Interviewer: The target is an isochorismatase from Burkholderiaceae: MNRVTPIQHSPYTVSVYPIEQEPGLWFATYMIAEYRNGAERIVANVAMRHDTHRSEARARQAARRAGEHAAARLRQQ

The starting antibody Fv, numbered sequentially along each chain, is: VH: QVQLVQSGAEVKKPGSSVKVSCKASGGTFSRRWLHWVRQAPGQGLEWIGRIYPGYGKTNYNQKFKGRATITADKSTSTAYMELSSLRSEDTAVYYCARRGYGPHLELDYWGQGTLVTVSS VL: QIQLTQSPSSLSASVGDRVTITCSASSSIPFVYWYQQKPGKAPKAWIYYTDKLESGVPSRFSGSGSGTDYTLTISSLQPEDFATYYCQQNVQLPITFGGGTKVEIK

Co-folded model of the target and the binder:
């Protein structure tokens, strides 16, 4: 009797949204979407309001790293 | 405490220009995004653009780029929005609005509105 | 650009009713803002970051949602709540508003 099916980790996708609070002062939000059986569900939405950067690119990068780290931990559950 | 006081109503002919002013008091003028939003009679809100007065940086809704010019005079704490080549569909109440404090970018402070009527 | 579609465009309700207003975004966004506007007056900031009430907003108001679908709910409608409500996004320029939902006395 071979009934065991491996548990498949759900895929997680990270999106980042940079915001220019003032010229040269950026932060970003990261959002994590889980796709399960073709349906999208938002499982994280974190505004990094106090992690500010001088450029859009740096704010994106910081939020990307934070979001990917959080997604990696969700995959380990 | 922050107040935004706008210039009075205007009646304009098609093809002309209008310049609306927005005087800020009770807060920091140069260090906050100031926005212009309009509302045609019986209709919804439409964002025109914004300015950061300390640096003069602007962003425009592409719909108005080429016709709208947003400026600021730090010495008088006054922002201006000029709309050229006016048409009847530009008839609206024009609002200035300023973001609140901190990283919250919602529009917390609004002027009283300026009715601009474009008619022949 | 991100389009916000509100529904219904108007509704009639009685004092004490539960009212739900929806705002649908053309693509997933992390949050919306809500504004209340009464006739002849400028809009007022009402709800920020989807579900956080501005100072002075009564607790009968709530916001919720994620991704493309957001709601504003009034648990027990009061006479002072008859107004037009707008959702807004500022995550991509141009800043856009929903078309509004007018809440009227039945």
């Amino acid at each position: 009797m071979n009934r065991v099916t491996p548990i498949q980790h759900s895929p997680y996708t990270v999106s980042v949204y940079p915001i220019e609070q003032e010229p040269g002062l950026w932060f970003a939000t990261y959002m994590i979407a889980e796709y399960r059986n073709g349906a999208e569900r938002i499982v994280a939405n974190v505004a990094m309001r106090h992690d500010t950067h001088r450029s859009e690119a740096r704010a994106r990068q910081a939020a990307r790293r934070a979001g990917e780290h959080a997604a990696a931990r969700l995959r380990q559950q | 405490q922050v107040q935004l006081v706008q210039s009075g109503a205007e009646v304009k002919k098609p093809g002309s220009s209008v310049k609306v002013s927005c005087k800020a008091s009770g807060g920091t003028f140069s260090r906050r995004w100031l926005h212009w939003v309009r509302q045609a009679p019986g209709q919804g809100l439409e964002w025109i653009g914004r300015i950061y007065p300390g640096y003069g940086k602007t962003n425009y809704n592409q719909k108005f780029k080429g016709r709208a010019t947003i400026t600021a005079d730090k010495s008088t704490s006054t922002a201006y929005m000029e709309l050229s080549s006016l048409r009847s569909e530009d008839t609206a109440v024009y609002y200035c609005a300023r973001r609140g404090y901190g990283p919250h970018l919602e529009l917390d402070y609004w002027g009283q509105g300026t009715l601009v009527t474009v008619s022949s | 650009q991100i389009q916000l579609t509100q529904s219904p465009s108007s509704l009639s309700a009685s004092v004490g009713d539960r009212v739900t207003i929806t705002c649908s975004a053309s693509s997933s966004i992390p949050f919306v803002y809500w504004y209340q506007q009464k006739p002849g007056k400028a809009p007022k900031a009402w709800i920020y970051y989807t579900d956080k009430l501005e100072s002075g907003v009564p607790s009968r108001f709530s916001g919720s949602g994620s991704g493309t679908d957001y709601t504003l709910t009034i648990s027990s409608l009061q006479p002072e709540d008859f107004a037009t409500y707008y959702c807004q996004q500022n995550v991509q320029l141009p800043i856009t508003f929903g078309g509004g939902t007018k809440v009227e006395i039945k």

Designer: All structures and binding effects here are predicted, not measured.

Interviewer: Up, down or flat: binding after VH Y to I at position 52, VH P to M at 103 and VL Y to W at 49?

Designer: Down, by prediction. VH Y52 originally hydrogen-bonds to target E22 and rests against P23, while VH P103 and VL Y49 lean on target R49. The variant has no reliable pose to explain the loss.

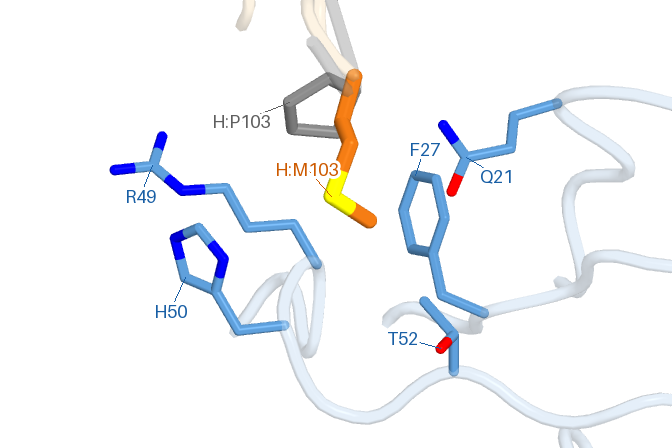
VH P to M at position 103 near target Q21 and R49, with the old side chain gray, the new orange and the target blue. Here and below, any dashes link polar atoms that lie close in one sampled model; only those that persist from model to model count as bonds in the text.

Interviewer: Tell me if VH W to K at position 33 with P to T at 103 compromises binding.

Designer: Yes, predicted binding is badly compromised. VH W33 hydrogen-bonds to the backbone of target E20 and Q21 and covers E22 and P23. Lysine probably cannot replace that broad ring, though the pose is uncertain and threonine may contribute.

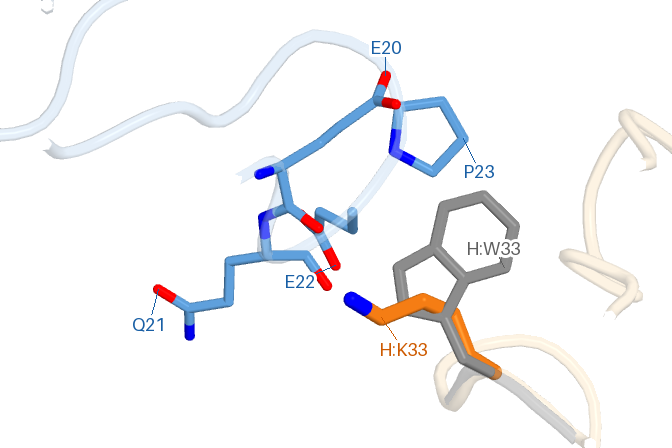
VH W to K at position 33, overlaid on the earlier pose beside target E20 to P23.

Interviewer: Would you expect VL P to W at position 30 with V to P at 91 to destabilise the complex?

Designer: Yes, I expect severe destabilisation. Both original residues touch target Y17, and VL P30 also meets target T29 and hydrogen-bonds through its backbone to N45. Tryptophan may be too bulky, but no dependable pose confirms that.

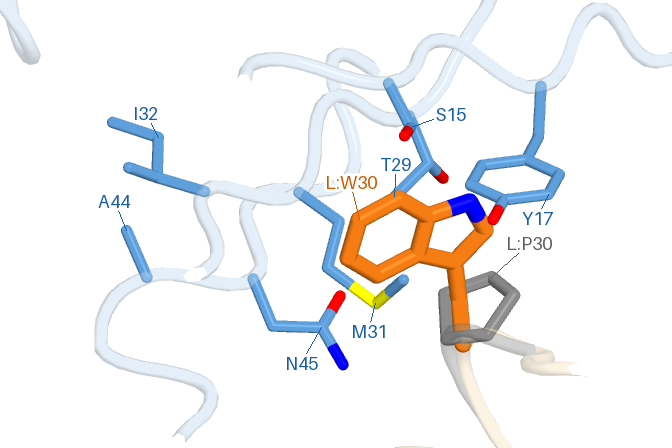
VL P to W at position 30, overlaid on the earlier pose near target Y17, T29 and N45.

Interviewer: Can VH L to I at position 105 with VL Y to T at 49 out-bind the starting design?

Designer: No, it is predicted to fall short. VH L105 fits against target I19 and Q21, and VL Y49 against target R49. Side chains branching nearer the backbone might fit less well, but their placement is unresolved.

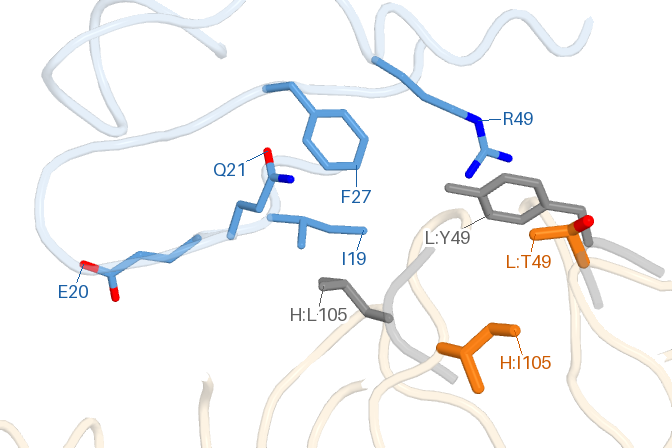
VH L to I at position 105 and VL Y to T at 49, with target I19, Q21 and R49.

Interviewer: Up, down or flat after VH R to H at position 99 and VL P to I at 30?

Designer: Predicted binding goes down. Histidine may not reach the target Q21 backbone as VH R99 does, and isoleucine may disturb the fit at target Y17. No clear pose separates these possibilities.

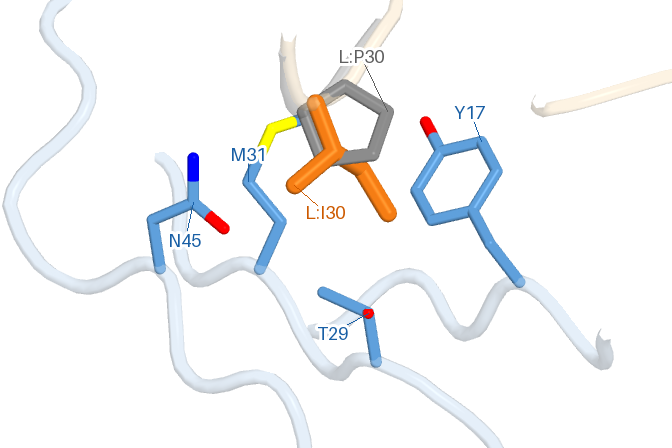
VL P to I at position 30, overlaid on the earlier pose near target Y17 and T29.

Interviewer: Tell me if VL S to R at position 28 with F to H at 31 compromises binding.

Designer: It doesn't; predicted binding strengthens, making this the working design. VL R28 keeps serine's backbone hydrogen bond to target Y17 and turns its E40 hydrogen bond into a salt bridge. It also hydrogen-bonds to target S15 and Y35 and lies against M31 and I42. VL F31 only grazed the target and H31 makes no lasting contact, so arginine's reach may explain the gain, though neither mutation is isolated.

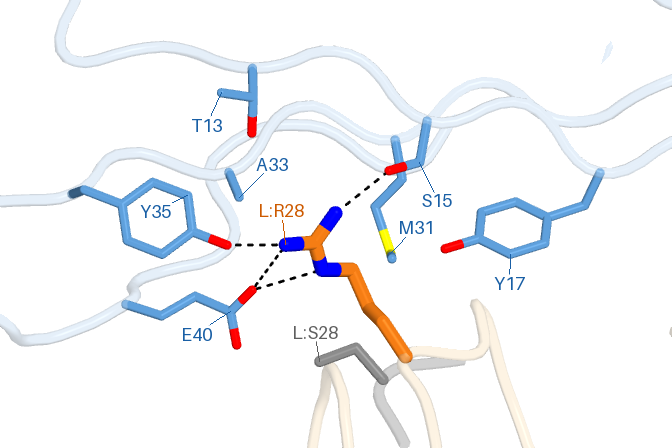
VL S to R at position 28, with target S15, Y17, M31, Y35 and E40.

Interviewer: Would you expect VH Y to I at position 52 with VL P to L at 30 to destabilise the complex?

Designer: Yes, it is likely destabilised a great deal, and no trustworthy pose emerges. Isoleucine lacks tyrosine's hydroxyl for bonding to target E22, and leucine gives up proline's rigid ring beside target Y17. Either could matter.

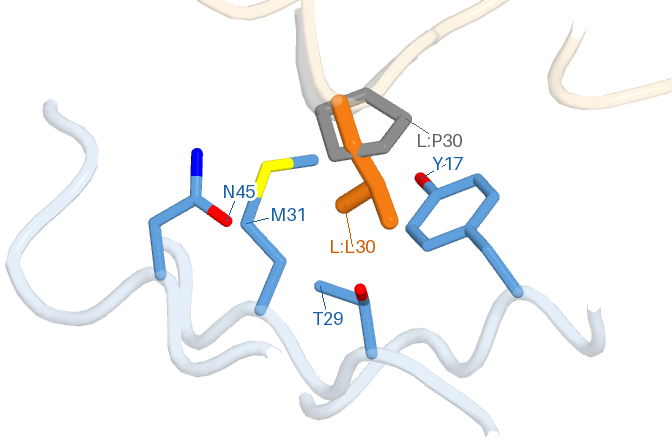
VL P to L at position 30, overlaid on the earlier pose near target Y17 and T29.

Interviewer: Can VH W to Y at position 33, VH P to L at 103 and VL R to S at 28 out-bind the working design?

Designer: No, it roughly ties in the predictions, so the working design stays. VH Y33 still covers target E20 to P23, and VH L103 adds a backbone hydrogen bond to Q21. These and extra packing elsewhere may offset losing the salt bridge to target E40 and the hydrogen bonds from VH Y52 and R99.

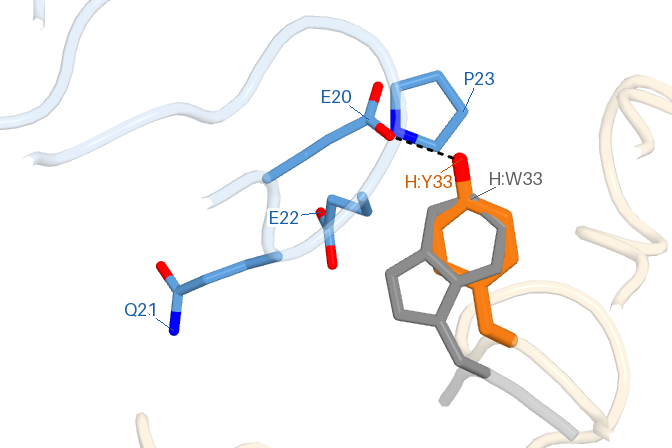
VH W to Y at position 33, with target E20 to P23.

Interviewer: Up, down or flat after VH Y to L at position 55, R to V at 99 and H to D at 104?

Designer: Sharply up, by prediction, and all three carry forward. VH D104 forms a salt bridge with target R49, where histidine had no stable contact. VH L55 still touches target P23, while VH V99 gives up the bond to target Q21. The new charge pair plausibly helps, but the mutations arrive together.

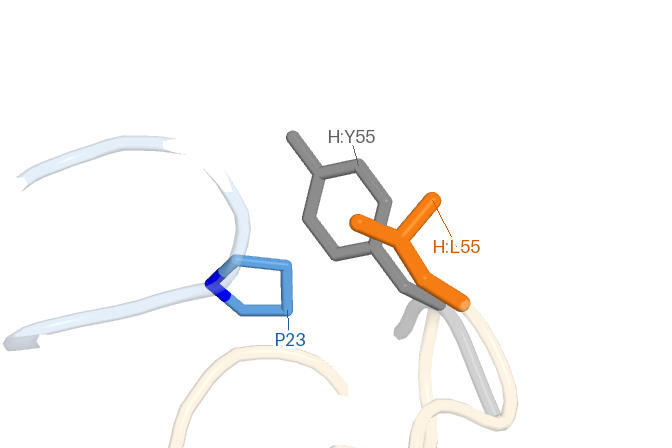
VH Y to L at position 55, with target P23.

Interviewer: Tell me if VH R to Y at position 50 with D to L at 104 compromises binding.

Designer: Yes, modelled binding suffers greatly. Salt bridges vanish between VH R50 and target E20 and between VH D104 and target R49. The pose shifts, and VH W33 and Y52 lose hydrogen bonds, suggesting that charge pairing holds the loops in place.

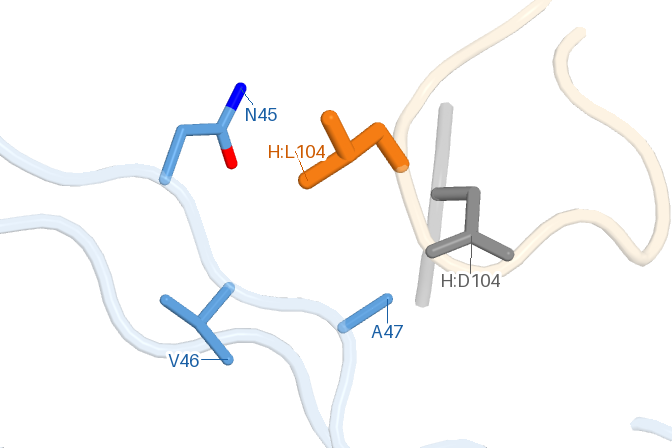
VH D to L at position 104 near target N45 and A47, with the old binder overlaid on the new pose.

Interviewer: Would you expect VH W to L at position 33, VH L to W at 105 and VL Y to N at 49 to destabilise the complex?

Designer: Yes, I expect a large loss. The aromatic rings against target E20 to P23 and against A47 and R49 disappear, while tryptophan may crowd target I19. Without a credible pose, the cause stays open.

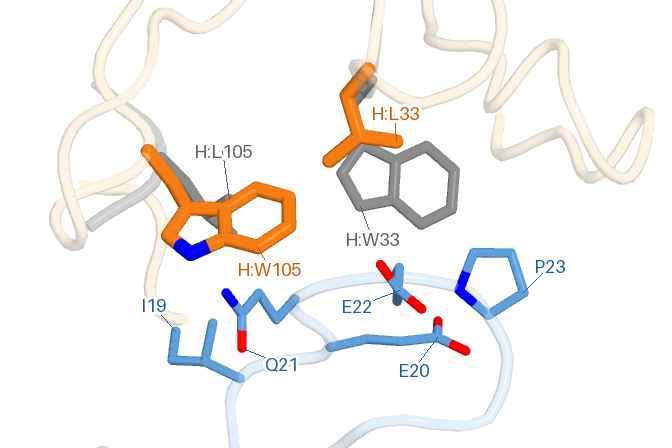
VH L to W at position 105 and W to L at 33, overlaid on the earlier pose along target I19 to P23.

Interviewer: Can VH W to Y at position 33, VH L to D at 105 and VL R to S at 28 out-bind the working design?

Designer: No, it is predicted to fall far short, with no settled pose. The tyrosine and serine appeared in the earlier tie, so I suspect aspartate, which would put a charge against hydrophobic target I19. The backgrounds differ, however.

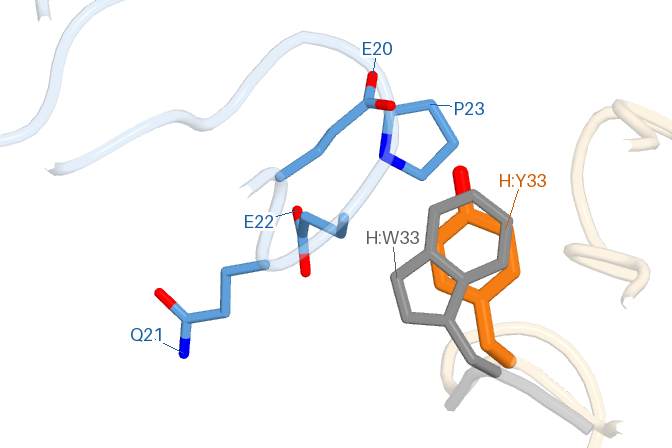
VH W to Y at position 33, overlaid on the earlier pose beside target E20 to P23.

Interviewer: Up, down or flat after VH P to I at position 103 and VL N to F at 90?

Designer: Computed binding is down. VH I103 keeps the contact with target R49 and adds Q21, while VL F90, like asparagine, only brushes target I19. The contacts don't explain the decline.

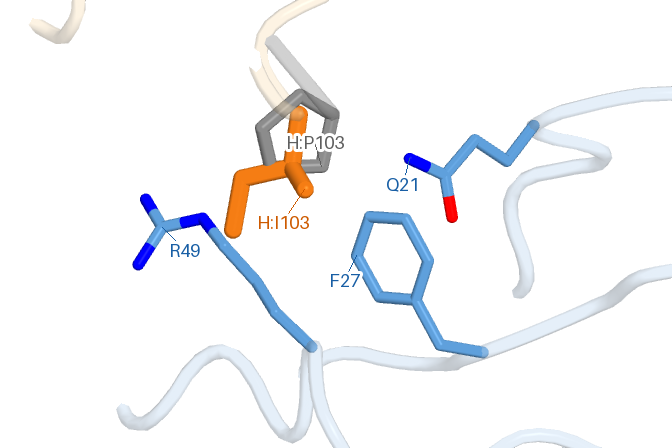
VH P to I at position 103, with target Q21, F27 and R49.

Interviewer: Tell me if VL P to A at position 30 compromises binding.

Designer: Yes, predicted binding drops steeply. The antibody sits differently, with alanine meeting target V43 and A44 instead of Y17, T29 and N45. This lone mutation suggests that proline's shape or rigidity anchors the pose.

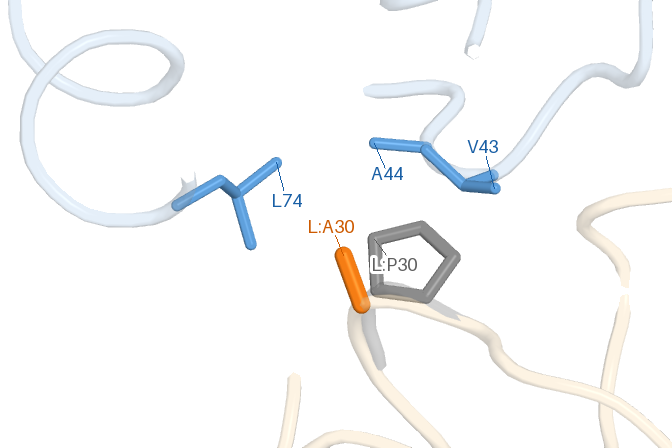
VL P to A at position 30 near target V43 and A44, with the old binder overlaid on the new pose.

Interviewer: Would you expect VL P to I at position 30 with N to Y at 90 to destabilise the complex?

Designer: Yes, the prediction is much weaker and the pose indeterminate. VL N90 hardly reaches target I19, so losing proline against target Y17 seems the likelier cause, although tyrosine's bulk could contribute.

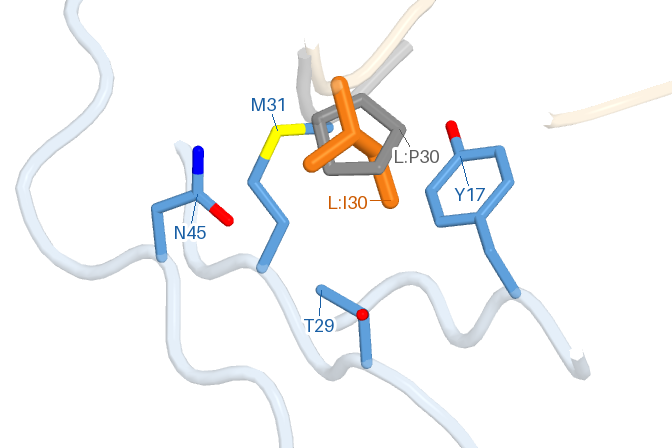
VL P to I at position 30, with target Y17, T29 and N45.

Interviewer: Can VH Y to E at position 52 with VL R to S at 28 out-bind the working design?

Designer: No, its computed binding falls far short. Glutamate may repel target E22, tyrosine's former partner, and serine cannot form the salt bridge to target E40. There is no firm pose to check either idea.

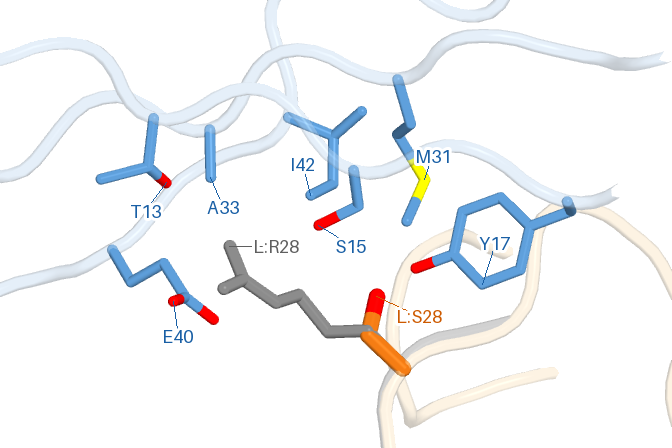
VL R to S at position 28, overlaid on the earlier pose near target Y17, M31 and E40.

Interviewer: Up, down or flat after VL R to L at position 28?

Designer: Up, by prediction, and leucine is kept. It loses the salt bridge but retains the backbone hydrogen bond to target Y17 and the packing against M31 and E40. VH P103 also gains a backbone hydrogen bond to target Q21. Nonpolar contact, which arginine's long stem also offers, may matter more here than charge.

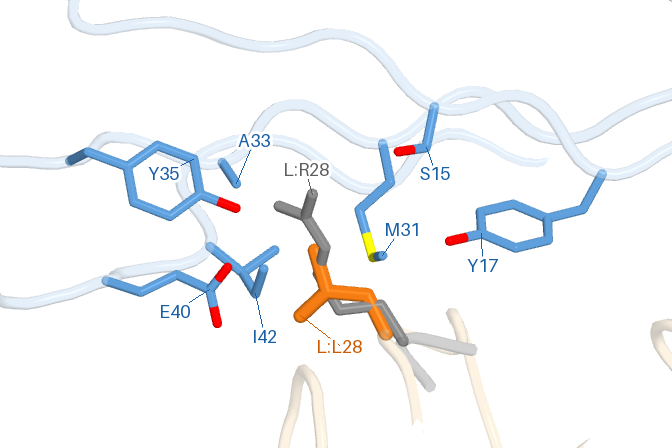
VL R to L at position 28, with target Y17, M31 and E40.

Interviewer: Which design is best overall?

Designer: That one, predicted to bind far better than the start. It carries VH L55, V99 and D104 with VL L28 and H31: VH: QVQLVQSGAEVKKPGSSVKVSCKASGGTFSRRWLHWVRQAPGQGLEWIGRIYPGLGKTNYNQKFKGRATITADKSTSTAYMELSSLRSEDTAVYYCARVGYGPDLELDYWGQGTLVTVSS VL: QIQLTQSPSSLSASVGDRVTITCSASSLIPHVYWYQQKPGKAPKAWIYYTDKLESGVPSRFSGSGSGTDYTLTISSLQPEDFATYYCQQNVQLPITFGGGTKVEIK

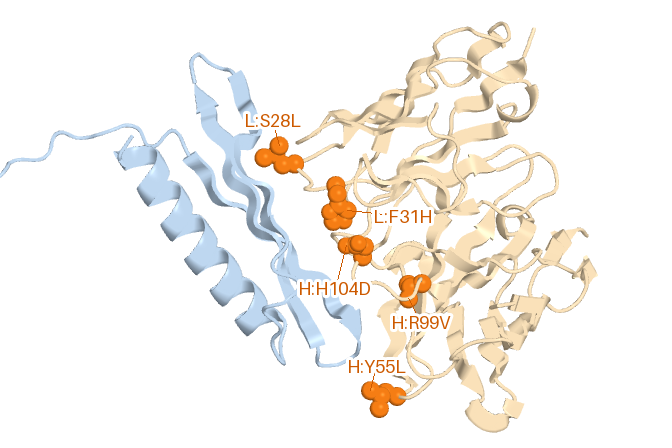
The final complex, with the target pale blue, the binder pale orange and side chains differing from the start as orange spheres.

Interviewer: What does this target want from a binder?

Designer: The predictions favor aromatic, hydrogen-bonding side chains at VH 33 and 52 along target E20 to P23, with leucine sufficient at VH 55. They favor complementary charges, VH R50 and K57 against target E20 and VH D104 against target R49. They also favor nonpolar contact: VH L105 on target I19, VL L28 on target M31, and VL P30 and V91 on target Y17.

Avoid replacing VL P30, since every design that does so fares worse. The combined mutations also argue, less directly, against removing those VH rings or salt bridges, or putting charge or bulk at VH 105.